Designing a minibinder against a DUF3301 domain-containing protein

The target is a DUF3301 domain-containing protein from Pseudomonadota, and the sequence used here may be just one domain of it.

Target sequence: MNSLNLLILLGLITWLWFDTQRSQEAAKTICKQICNQFNLQLLDDTIALAQIRLQRNSRGWLQLKRIYEFEFSDSGNSRQRGIIMMRGNALEILELPGYMDRVILPV

The site combines one face of a helix with neighboring strands and loops, and is largely hydrophobic, with some polar side chains. The binder is a helical protein of 79 residues.

Starting binder sequence: SDDEELSTTIALGMLGAKSGNREVFEKNVSELEDRLRRRGDEKSREALEVLRDELEKNPDNPEGQIAAFYDAAEILLAD

Predicted structure:
Amino acid sequence: MNSLNLLILLGLITWLWFDTQRSQEAAKTICKQICNQFNLQLLDDTIALAQIRLQRNSRGWLQLKRIYEFEFSDSGNSRQRGIIMMRGNALEILELPGYMDRVILPV
Amino acid sequence: SDDEELSTTIALGMLGAKSGNREVFEKNVSELEDRLRRRGDEKSREALEVLRDELEKNPDNPEGQIAAFYDAAEILLAD
């Protein structure tokens, strides 16, 4: 195996890992703030990457979309599951069942 | 970072507007204004001026306030 190809592959994997961490932190911040504004609590850093999609935009550029699931609680003992989709570091879709219907942001 | 927090405030304000939650919308309008005031770049000053001018013209008009928020956001998100 060519050593240059291996180094390129490792670089891409490393970049993807760092990009995923950055996207997850942005998603966590949004979830935390919106939950606080609806008087909800984001449970125990429950945000977890559920799906990664690679999608081509209208100009032919590939865009990485990440779907995260999280759990929140109202002032009771209930646990509910929400969904947040990030396109890169930008919010695209957010859903809080029972409190806010799915919202799709223009980008 | 300050750019990430600004982007989050914009997203939350749009979510408030689209969901019809006036409390969430108004909170993030106020937060956007505070963040723009603290930033020193030209785009922030332009967006703040637009936001303040349009809010003053629509003190009791929720649709006008939403339009003001979107106008300011467009300036900030422009390349």
């Amino acid at each position: 195996m060519n050593s240059l190809n291996l180094l390129i592959l490792l670089g891409l994997i490393t970049w993807l890992w760092f990009d995923t961490q950055r996207s997850q932190e942005a998603a966590k911040t949004i979830c935390k703030q919106i939950c606080n504004q609806f008087n909800l609590q984001l449970l125990d850093d429950t945000i977890a990457l559920a799906q990664i999609r690679l999608q081509r935009n209208s100009r032919g550029w590939l865009q990485l979309k990440r779907i995260y699931e999280f759990e929140f609680s109202d002032s009771g003992n209930s646990r509910q599951r929400g969904i947040i989709m990030m396109r890169g570091n930008a919010l695209e879709i957010l859903e809080l069942p029972g409190y806010m219907d799915r919202v799709i942001l223009p980008v | 970072s300050d750019d990430e927090e600004l982007s989050t405030t914009i997203a939350l304000g749009m979510l408030g507007a689209k969901s019809g939650n006036r409390e969430v919308f108004e909170k993030n309008v106020s937060e956007l204004e505070d963040r723009l005031r603290r930033r020193g770049d030209e785009k922030s000053r332009e967006a703040l001026e637009v936001l303040r001018d349009e809010l003053e013209k629509n003190p009791d008009n929720p649709e006008g306030q939403i339009a003001a928020f979107y106008d300011a956001a467009e300036i900030l998100l422009a390349d």

At the start, the binder's first helix lays Thr8 on target Ile30, Leu12 on target Gln33 and Ile34, and Ala11 on target Leu105. Further along, Leu15, Lys18 and Ser19 cover a patch formed by the target's Leu94, Met100 and Val103. Binder Asn21, Val24, Lys27 and Asn28, in the following loop and second helix, gather around the target's Gln37 and Phe38.

All structures and binding effects described here are computed, and none has been measured. Each mutant is built on and compared with the template, meaning the best design so far. Substitutions always refer to the binder.

1. K18L lowers predicted affinity. In the template, Lys18 of the first helix rests against target Val103. Leucine might seem a natural partner for valine, but the mutant has no reliable modelled placement on the target. Lysine's longer reach or its charged tip may matter more here than added hydrophobicity. The starting design remains the template.

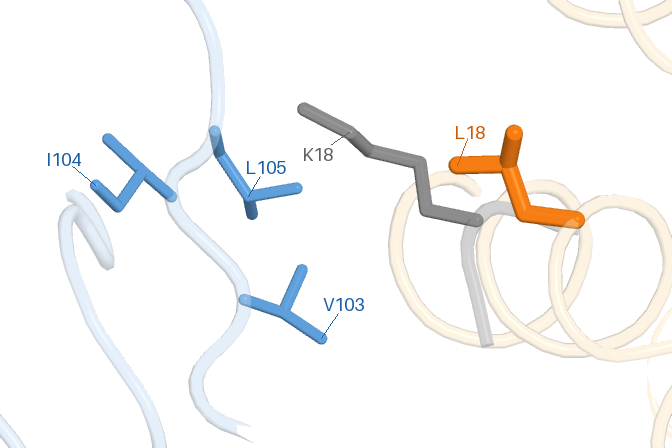
K18L overlaid on the template's pose near target Val103, Ile104 and Leu105, with the old side chain gray, the new one orange and target residues blue. The close-ups each come from a single predicted structure, whose polar contacts are dashed; the text follows the consensus of the predictions, so the two can differ.

2. N28T is predicted to bind worse. Asn28, on the second helix, forms a hydrogen bond with target Gln37, and with threonine the binding arrangement is uncertain. Threonine is also polar, but it is shorter and branches close to the backbone, so it probably cannot reproduce the pairing between two amides. Asn28 stays.

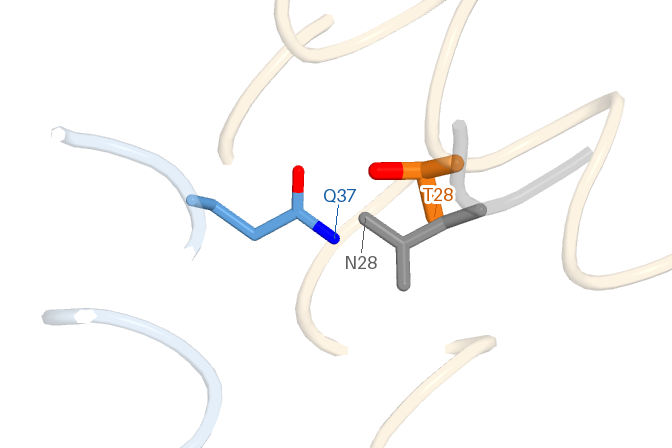
N28T beside target Gln37.

3. E4Q with N21S gives a poorer predicted binder. Glu4, early in the first helix, has no consistent target contact, whereas Asn21 in the loop lies against target Phe38. The mutant cannot be placed with confidence. Shortening the residue next to Phe38 is a plausible cause, but the two effects cannot be separated, and neither substitution is kept.

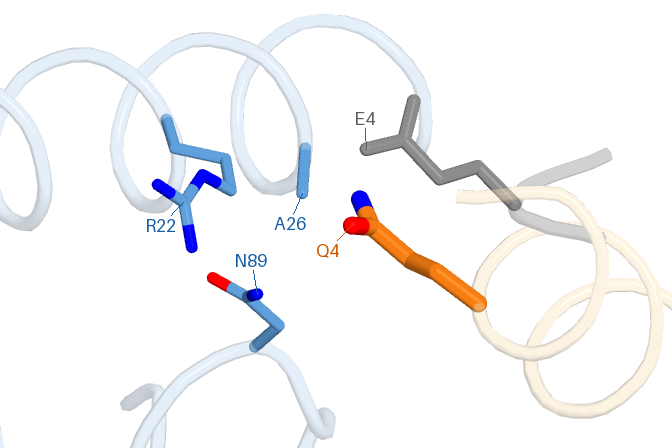
E4Q overlaid on the template's pose near target Arg22, Ala26 and Asn89.

4. K18Q and N28L together are predicted to destabilize the complex. Glutamine removes the charge from the lysine lying on target Val103, and leucine has no side-chain group that can hydrogen-bond to target Gln37. No dependable pose emerges. Both positions have already proved sensitive on their own, so either could be responsible, and the template is unchanged.

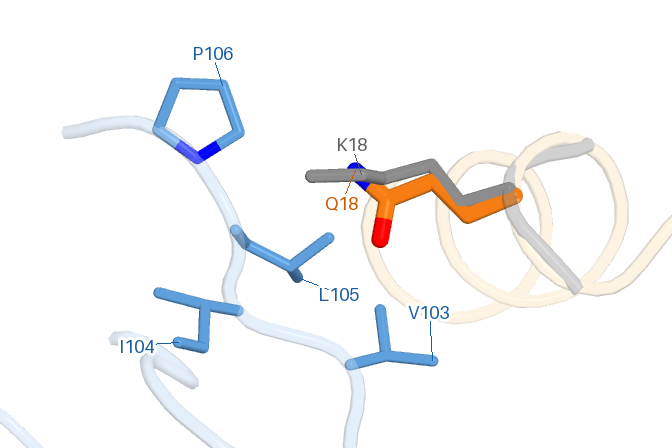
K18Q overlaid on the template's pose near target Val103, Ile104, Leu105 and Pro106.

5. With D3H, predicted affinity rises sharply. Asp3, at the start of the first helix, has no steady partner, and histidine only grazes target Ala90. The larger changes lie elsewhere: binder Lys18 now meets target Asp101 and hydrogen-bonds to the backbone of target Arg102, while Tyr70 on the binder's fourth helix settles against target Pro106. Removing a negative charge from the acidic N-terminus may favor this seating, though the histidine's own contact explains little. This mutant becomes the template.

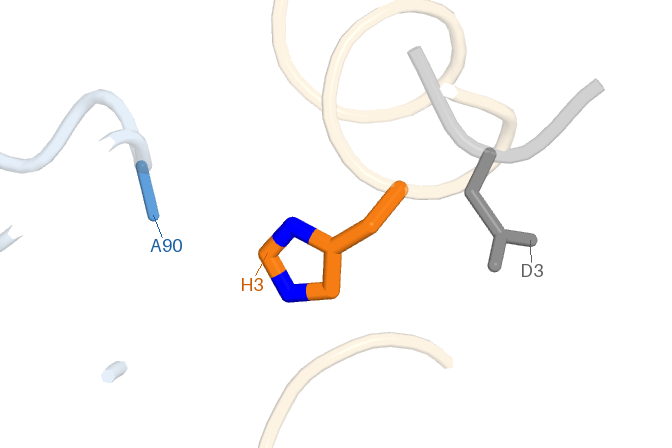
D3H near target Ala90, with the previous binder overlaid on the new pose.

6. K18Q combined with N28Y is predicted to bind far worse. Lys18 now lies along target Asp101, Arg102 and Val103, bonding to the Arg102 backbone, and Asn28 still bonds to target Gln37. The mutant has no convincing pose. Glutamine gives up a positive charge near an aspartate and tyrosine puts a large ring in place of a small amide, so both polar anchors are probably disturbed. The pair is dropped.

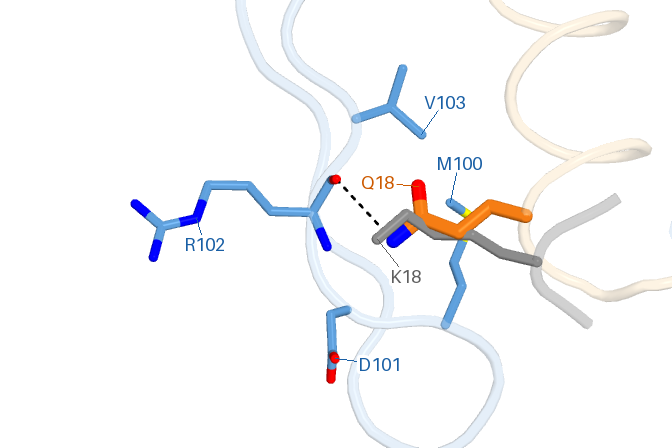
K18Q among target Met100, Asp101, Arg102 and Val103.

7. E4I with S7A yields a better predicted binder. In the current template Glu4 touches target Ala26, and isoleucine keeps that contact. Alanine, like the serine before it, just brushes target Leu91 and Leu105, while binder Tyr70 gains a contact with target Ile104. Both substitutions make the first helix less polar where it faces hydrophobic residues, and alanine also favors helix formation. Either may account for the gain, and both enter the template.

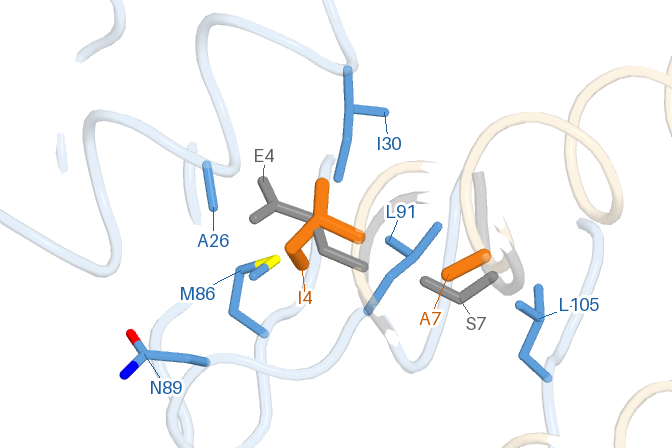
E4I and S7A with target Ala26, Ile30, Met86, Asn89, Leu91 and Leu105.

8. L77F leaves predicted affinity about the same. Leu77, on the fourth helix, lightly touches target Leu105 and Pro106, and phenylalanine only skims Pro106. Binder Lys18 also stops packing against target Arg102. Position 77 seems too peripheral for a larger ring to bury useful surface, and the template retains leucine.

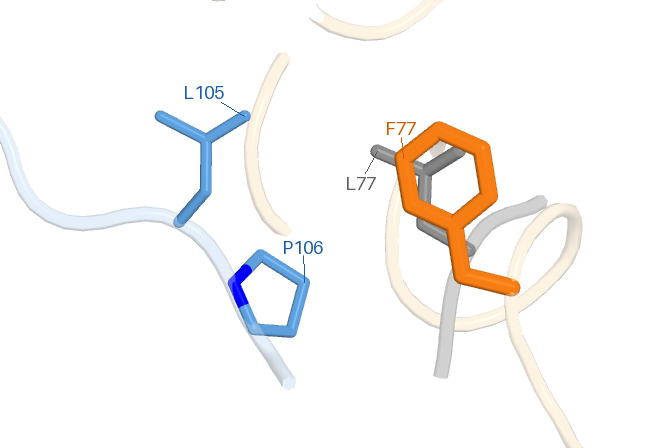
L77F near target Leu105 and Pro106.

9. A7Y and L15K are predicted to destabilize the complex severely. Leu15 sits in a hydrophobic cluster of target Phe38, Leu94, Leu96, Met100 and Val103, and Ala7 is close to target Leu91 and Leu105. The mutant's position on the target is unresolved. Lysine would bring a charge into the cluster, where shedding water is costly, and tyrosine may be too bulky at position 7. Their shares of the loss are unknown, and neither is carried forward.

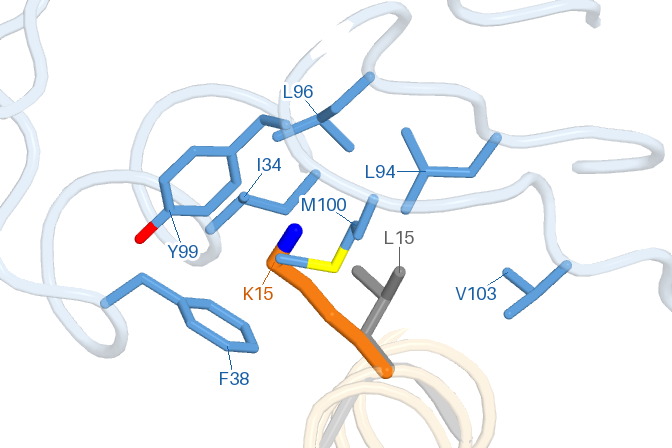
L15K overlaid on the template's pose among target Ile34, Phe38, Leu94, Leu96, Met100 and Val103.

10. Predicted affinity falls steeply with N28R. The template's hydrogen bond from Asn28 to target Gln37 is again at stake, and again no trustworthy pose results. Arginine is a good donor, but it is much longer and is charged. Taken with the threonine, leucine and tyrosine mutants, this suggests that the position needs asparagine's particular length and geometry, so it stays.

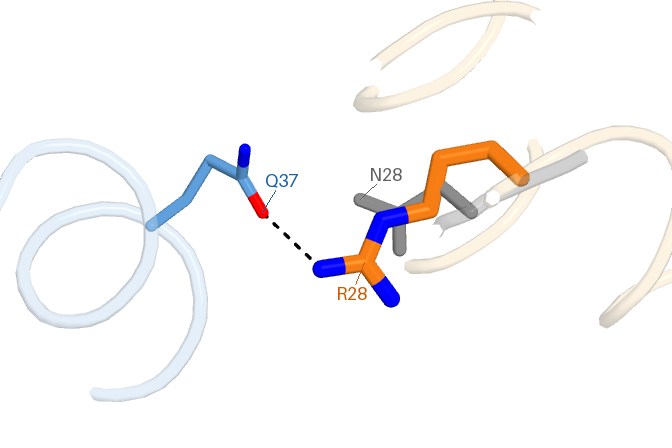
N28R beside target Gln37.

11. A11Q with M14F is predicted to bind worse. Ala11 makes only light contact with target Leu91, Leu94, Val103 and Leu105, whereas glutamine lies against target Ala90 and Leu91 and hydrogen-bonds to the Leu91 backbone. Met14 rests on target Val103, but phenylalanine merely brushes target Leu105. The whole binder shifts: Ile4 leaves target Ala26 for Thr29, Ile10 loses target Leu105, and Leu12 loses target Gln37. The new hydrogen bond apparently does not repay the displacement, and both substitutions are discarded.

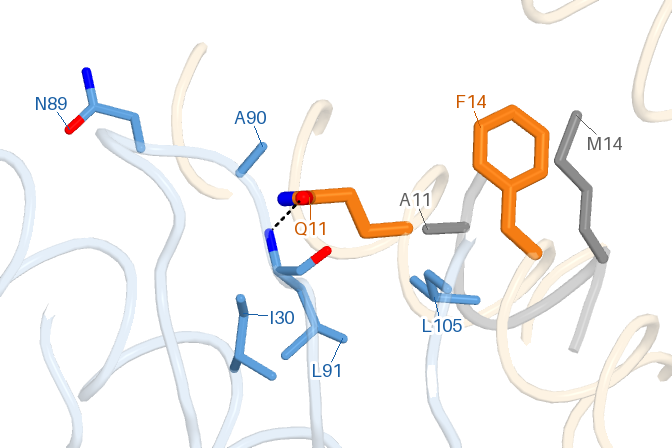
A11Q and M14F near target Ile30, Ala90, Leu91 and Leu105, with the previous binder overlaid on the new pose.

12. I4W paired with A78G makes a poorer predicted binder. Tryptophan extends beyond isoleucine's contact with target Ala26 to reach Ile30, Met86, Asn89, Ala90 and Leu91. At the binder's C-terminal end, glycine loses alanine's faint contacts with target Pro106 and Val107. The ring may fit awkwardly, or glycine may loosen the end of the fourth helix, but the contacts do not settle which. The template keeps Ile4 and Ala78.

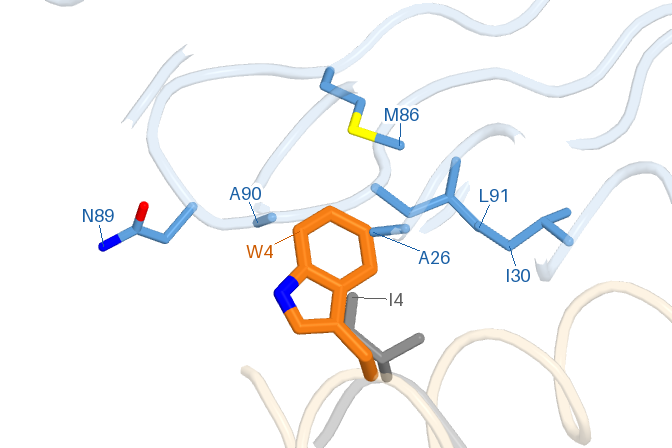
I4W with target Ala26, Ile30, Met86, Asn89, Ala90 and Leu91.

13. L15R with N21E brings a large fall in predicted affinity. Both original residues touch target Phe38, and Leu15 also fills the space beside target Leu94, Leu96, Met100 and Val103. With charges at both positions, the model finds no reliable arrangement. As in mutant 9, a charge within this hydrophobic cluster is a likely cause, although position 15 again changes in company. Both substitutions are set aside.

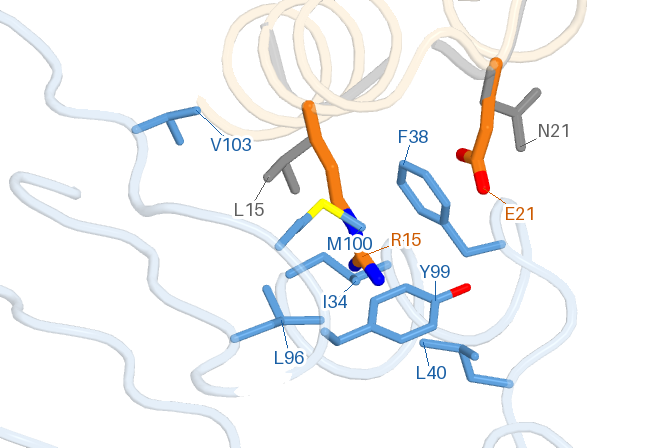
L15R and N21E overlaid on the template's pose near target Phe38, Leu96, Met100 and Val103.

14. A11S is predicted to bind much worse. Serine packs against target Leu91 in place of alanine's light contacts with Leu91, Leu94, Val103 and Leu105. The binder shifts much as in mutant 11: Thr8 reaches target Thr29, Ile10 leaves target Leu105, and Leu12 leaves target Gln37 and Phe38. Since both a small and a large polar residue accompany such a shift, this hydrophobic surface seems intolerant of a polar group at position 11. Alanine stays.

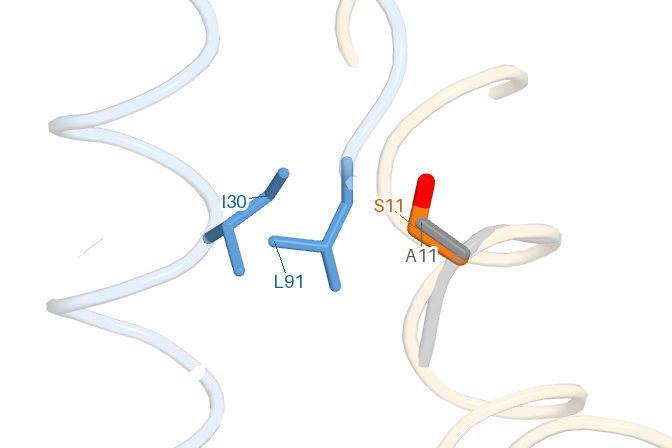
A11S near target Ile30 and Leu91, with the previous binder overlaid on the new pose.

15. L12A is predicted to stabilize the complex. Leu12 presses on Gln33, Ile34, Gln37 and Phe38 of the target helix, while alanine only grazes the last three. Other packing is lost too, between binder Leu15 and target Leu94, binder Lys18 and target Arg102, and binder Lys27 and target Gln37. The contacts therefore do not explain the gain, though a smaller side chain may relieve crowding between the helices. L12A joins the template.

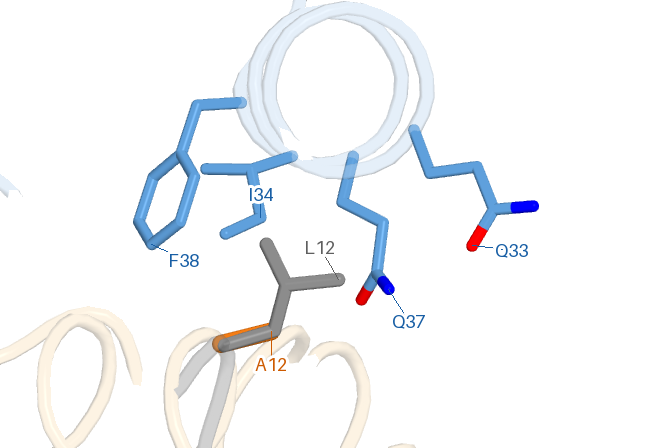
L12A facing target Gln33, Ile34, Gln37 and Phe38.

16. D79Q makes no real difference to predicted binding. The binder's terminal Asp79 just reaches target Val107, and glutamine adds glancing contacts with target Ser58, Arg59 and Gln63. Such contacts at a chain end are probably too loose to matter, and the template stays as it is.

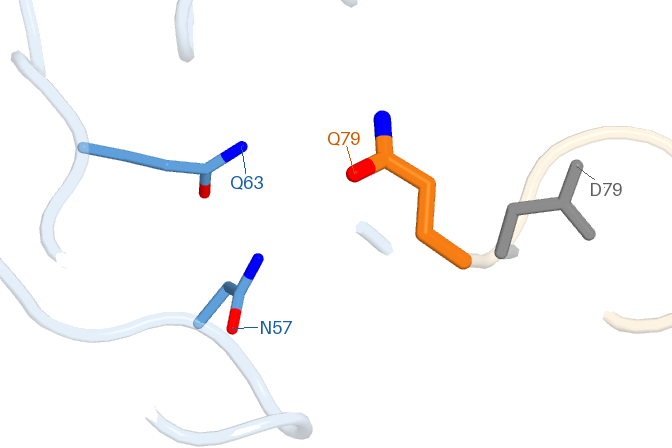
D79Q near target Asn57 and Gln63.

17. M14R is a far poorer predicted binder. Arginine keeps methionine's contacts with target Val103 and Leu105 and adds a hydrogen bond to the backbone of target Ile104. However, binder Tyr70 loses its hold on target Ile104, Leu105 and Pro106. The long, charged side chain appears to compete with the tyrosine for this stretch of the target, trading broad packing for a polar bond. Met14 is retained.

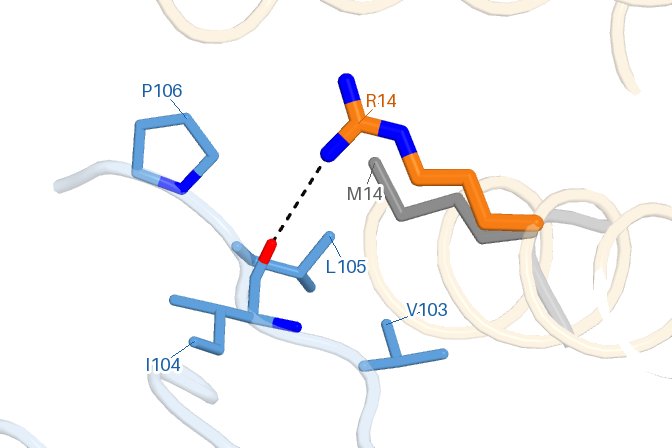
M14R along target Val103, Ile104, Leu105 and Pro106.

18. With E74M, predicted affinity is essentially unchanged. Glutamate and methionine at this fourth-helix position both lie against target Pro106. The contact probably relies on the carbon chain that the two share, so removing the charge offers little. Glu74 remains in the template.

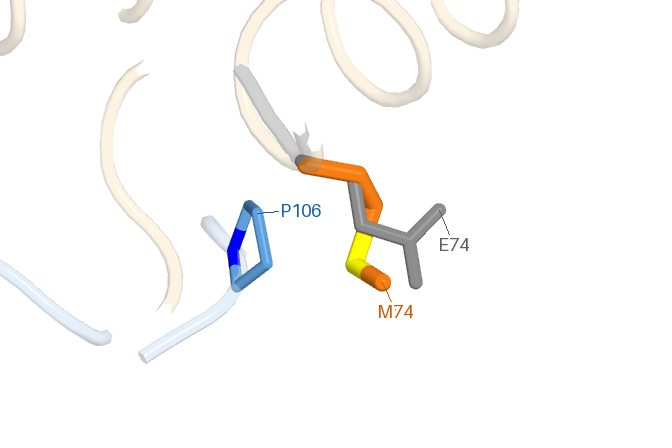
E74M beside target Pro106.

19. V24L is predicted to destabilize the complex markedly. Val24, on the second helix, rests on target Phe38. Leucine touches both Phe38 and Gln37, and binder Thr8 gains a hydrogen bond to target Gln33. These additions do not account for the loss, but the longer side chain may crowd Gln37, the partner of binder Asn28. Valine is kept.

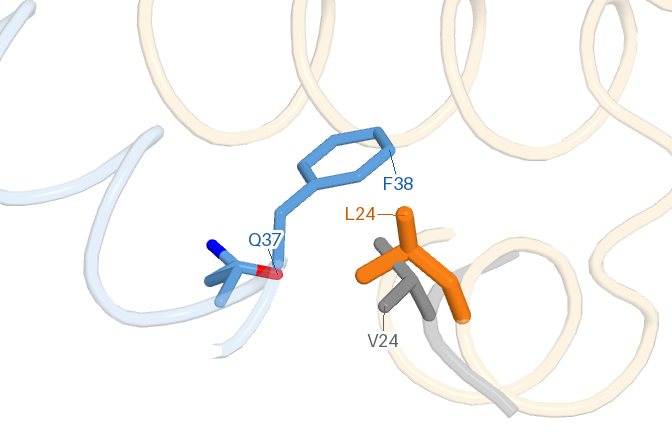
V24L next to target Gln37 and Phe38.

The best design overall is mutant 15, which carries D3H, E4I, S7A and L12A. It is predicted to bind far better than the starting design, and its interface is modelled with confidence.

Final binder sequence: SDHIELATTIAAGMLGAKSGNREVFEKNVSELEDRLRRRGDEKSREALEVLRDELEKNPDNPEGQIAAFYDAAEILLAD

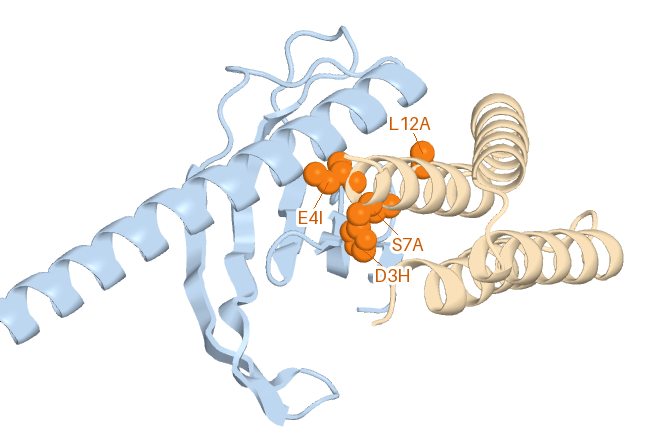
The final complex, with the target pale blue, the binder pale orange and the side chains that differ from the start as orange spheres.

Against this target, the predictions favor a first helix with a mostly nonpolar face of modest bulk. Binder Ile4 covers target Ala26 and Ile30, Thr8 meets target Gln33 and Ile34, and Ile10 and Met14 lie on target Leu105, with Met14 also on Val103. Leu15 occupies the hydrophobic patch of target Phe38, Met100 and Val103, with Ser19 beside it. Alanine is favored at positions 11 and 12 and, in combination with Ile4, at position 7. Histidine is preferred to aspartate at position 3, despite its scant contact.

Around this core, the predictions favor specific polar anchors: binder Lys18 against target Asp101 and the Arg102 backbone, and binder Asn28 paired with target Gln37. Compact Asn21 and Val24 flank target Phe38. On the fourth helix, Tyr70 spans target Ile104 to Pro106, with Ala73 and Glu74 also on Pro106, while the substitutions tried at positions 74, 77 and 79 are roughly neutral.

The predictions argue against replacing Lys18 or Asn28, placing a polar group at position 11 or arginine at 14, and lengthening Val24. Charges at position 15 also look unfavorable, although they appear only in double mutants. An extra hydrogen bond or broader contact is no assurance of higher predicted affinity, especially when it displaces packing the binder already has.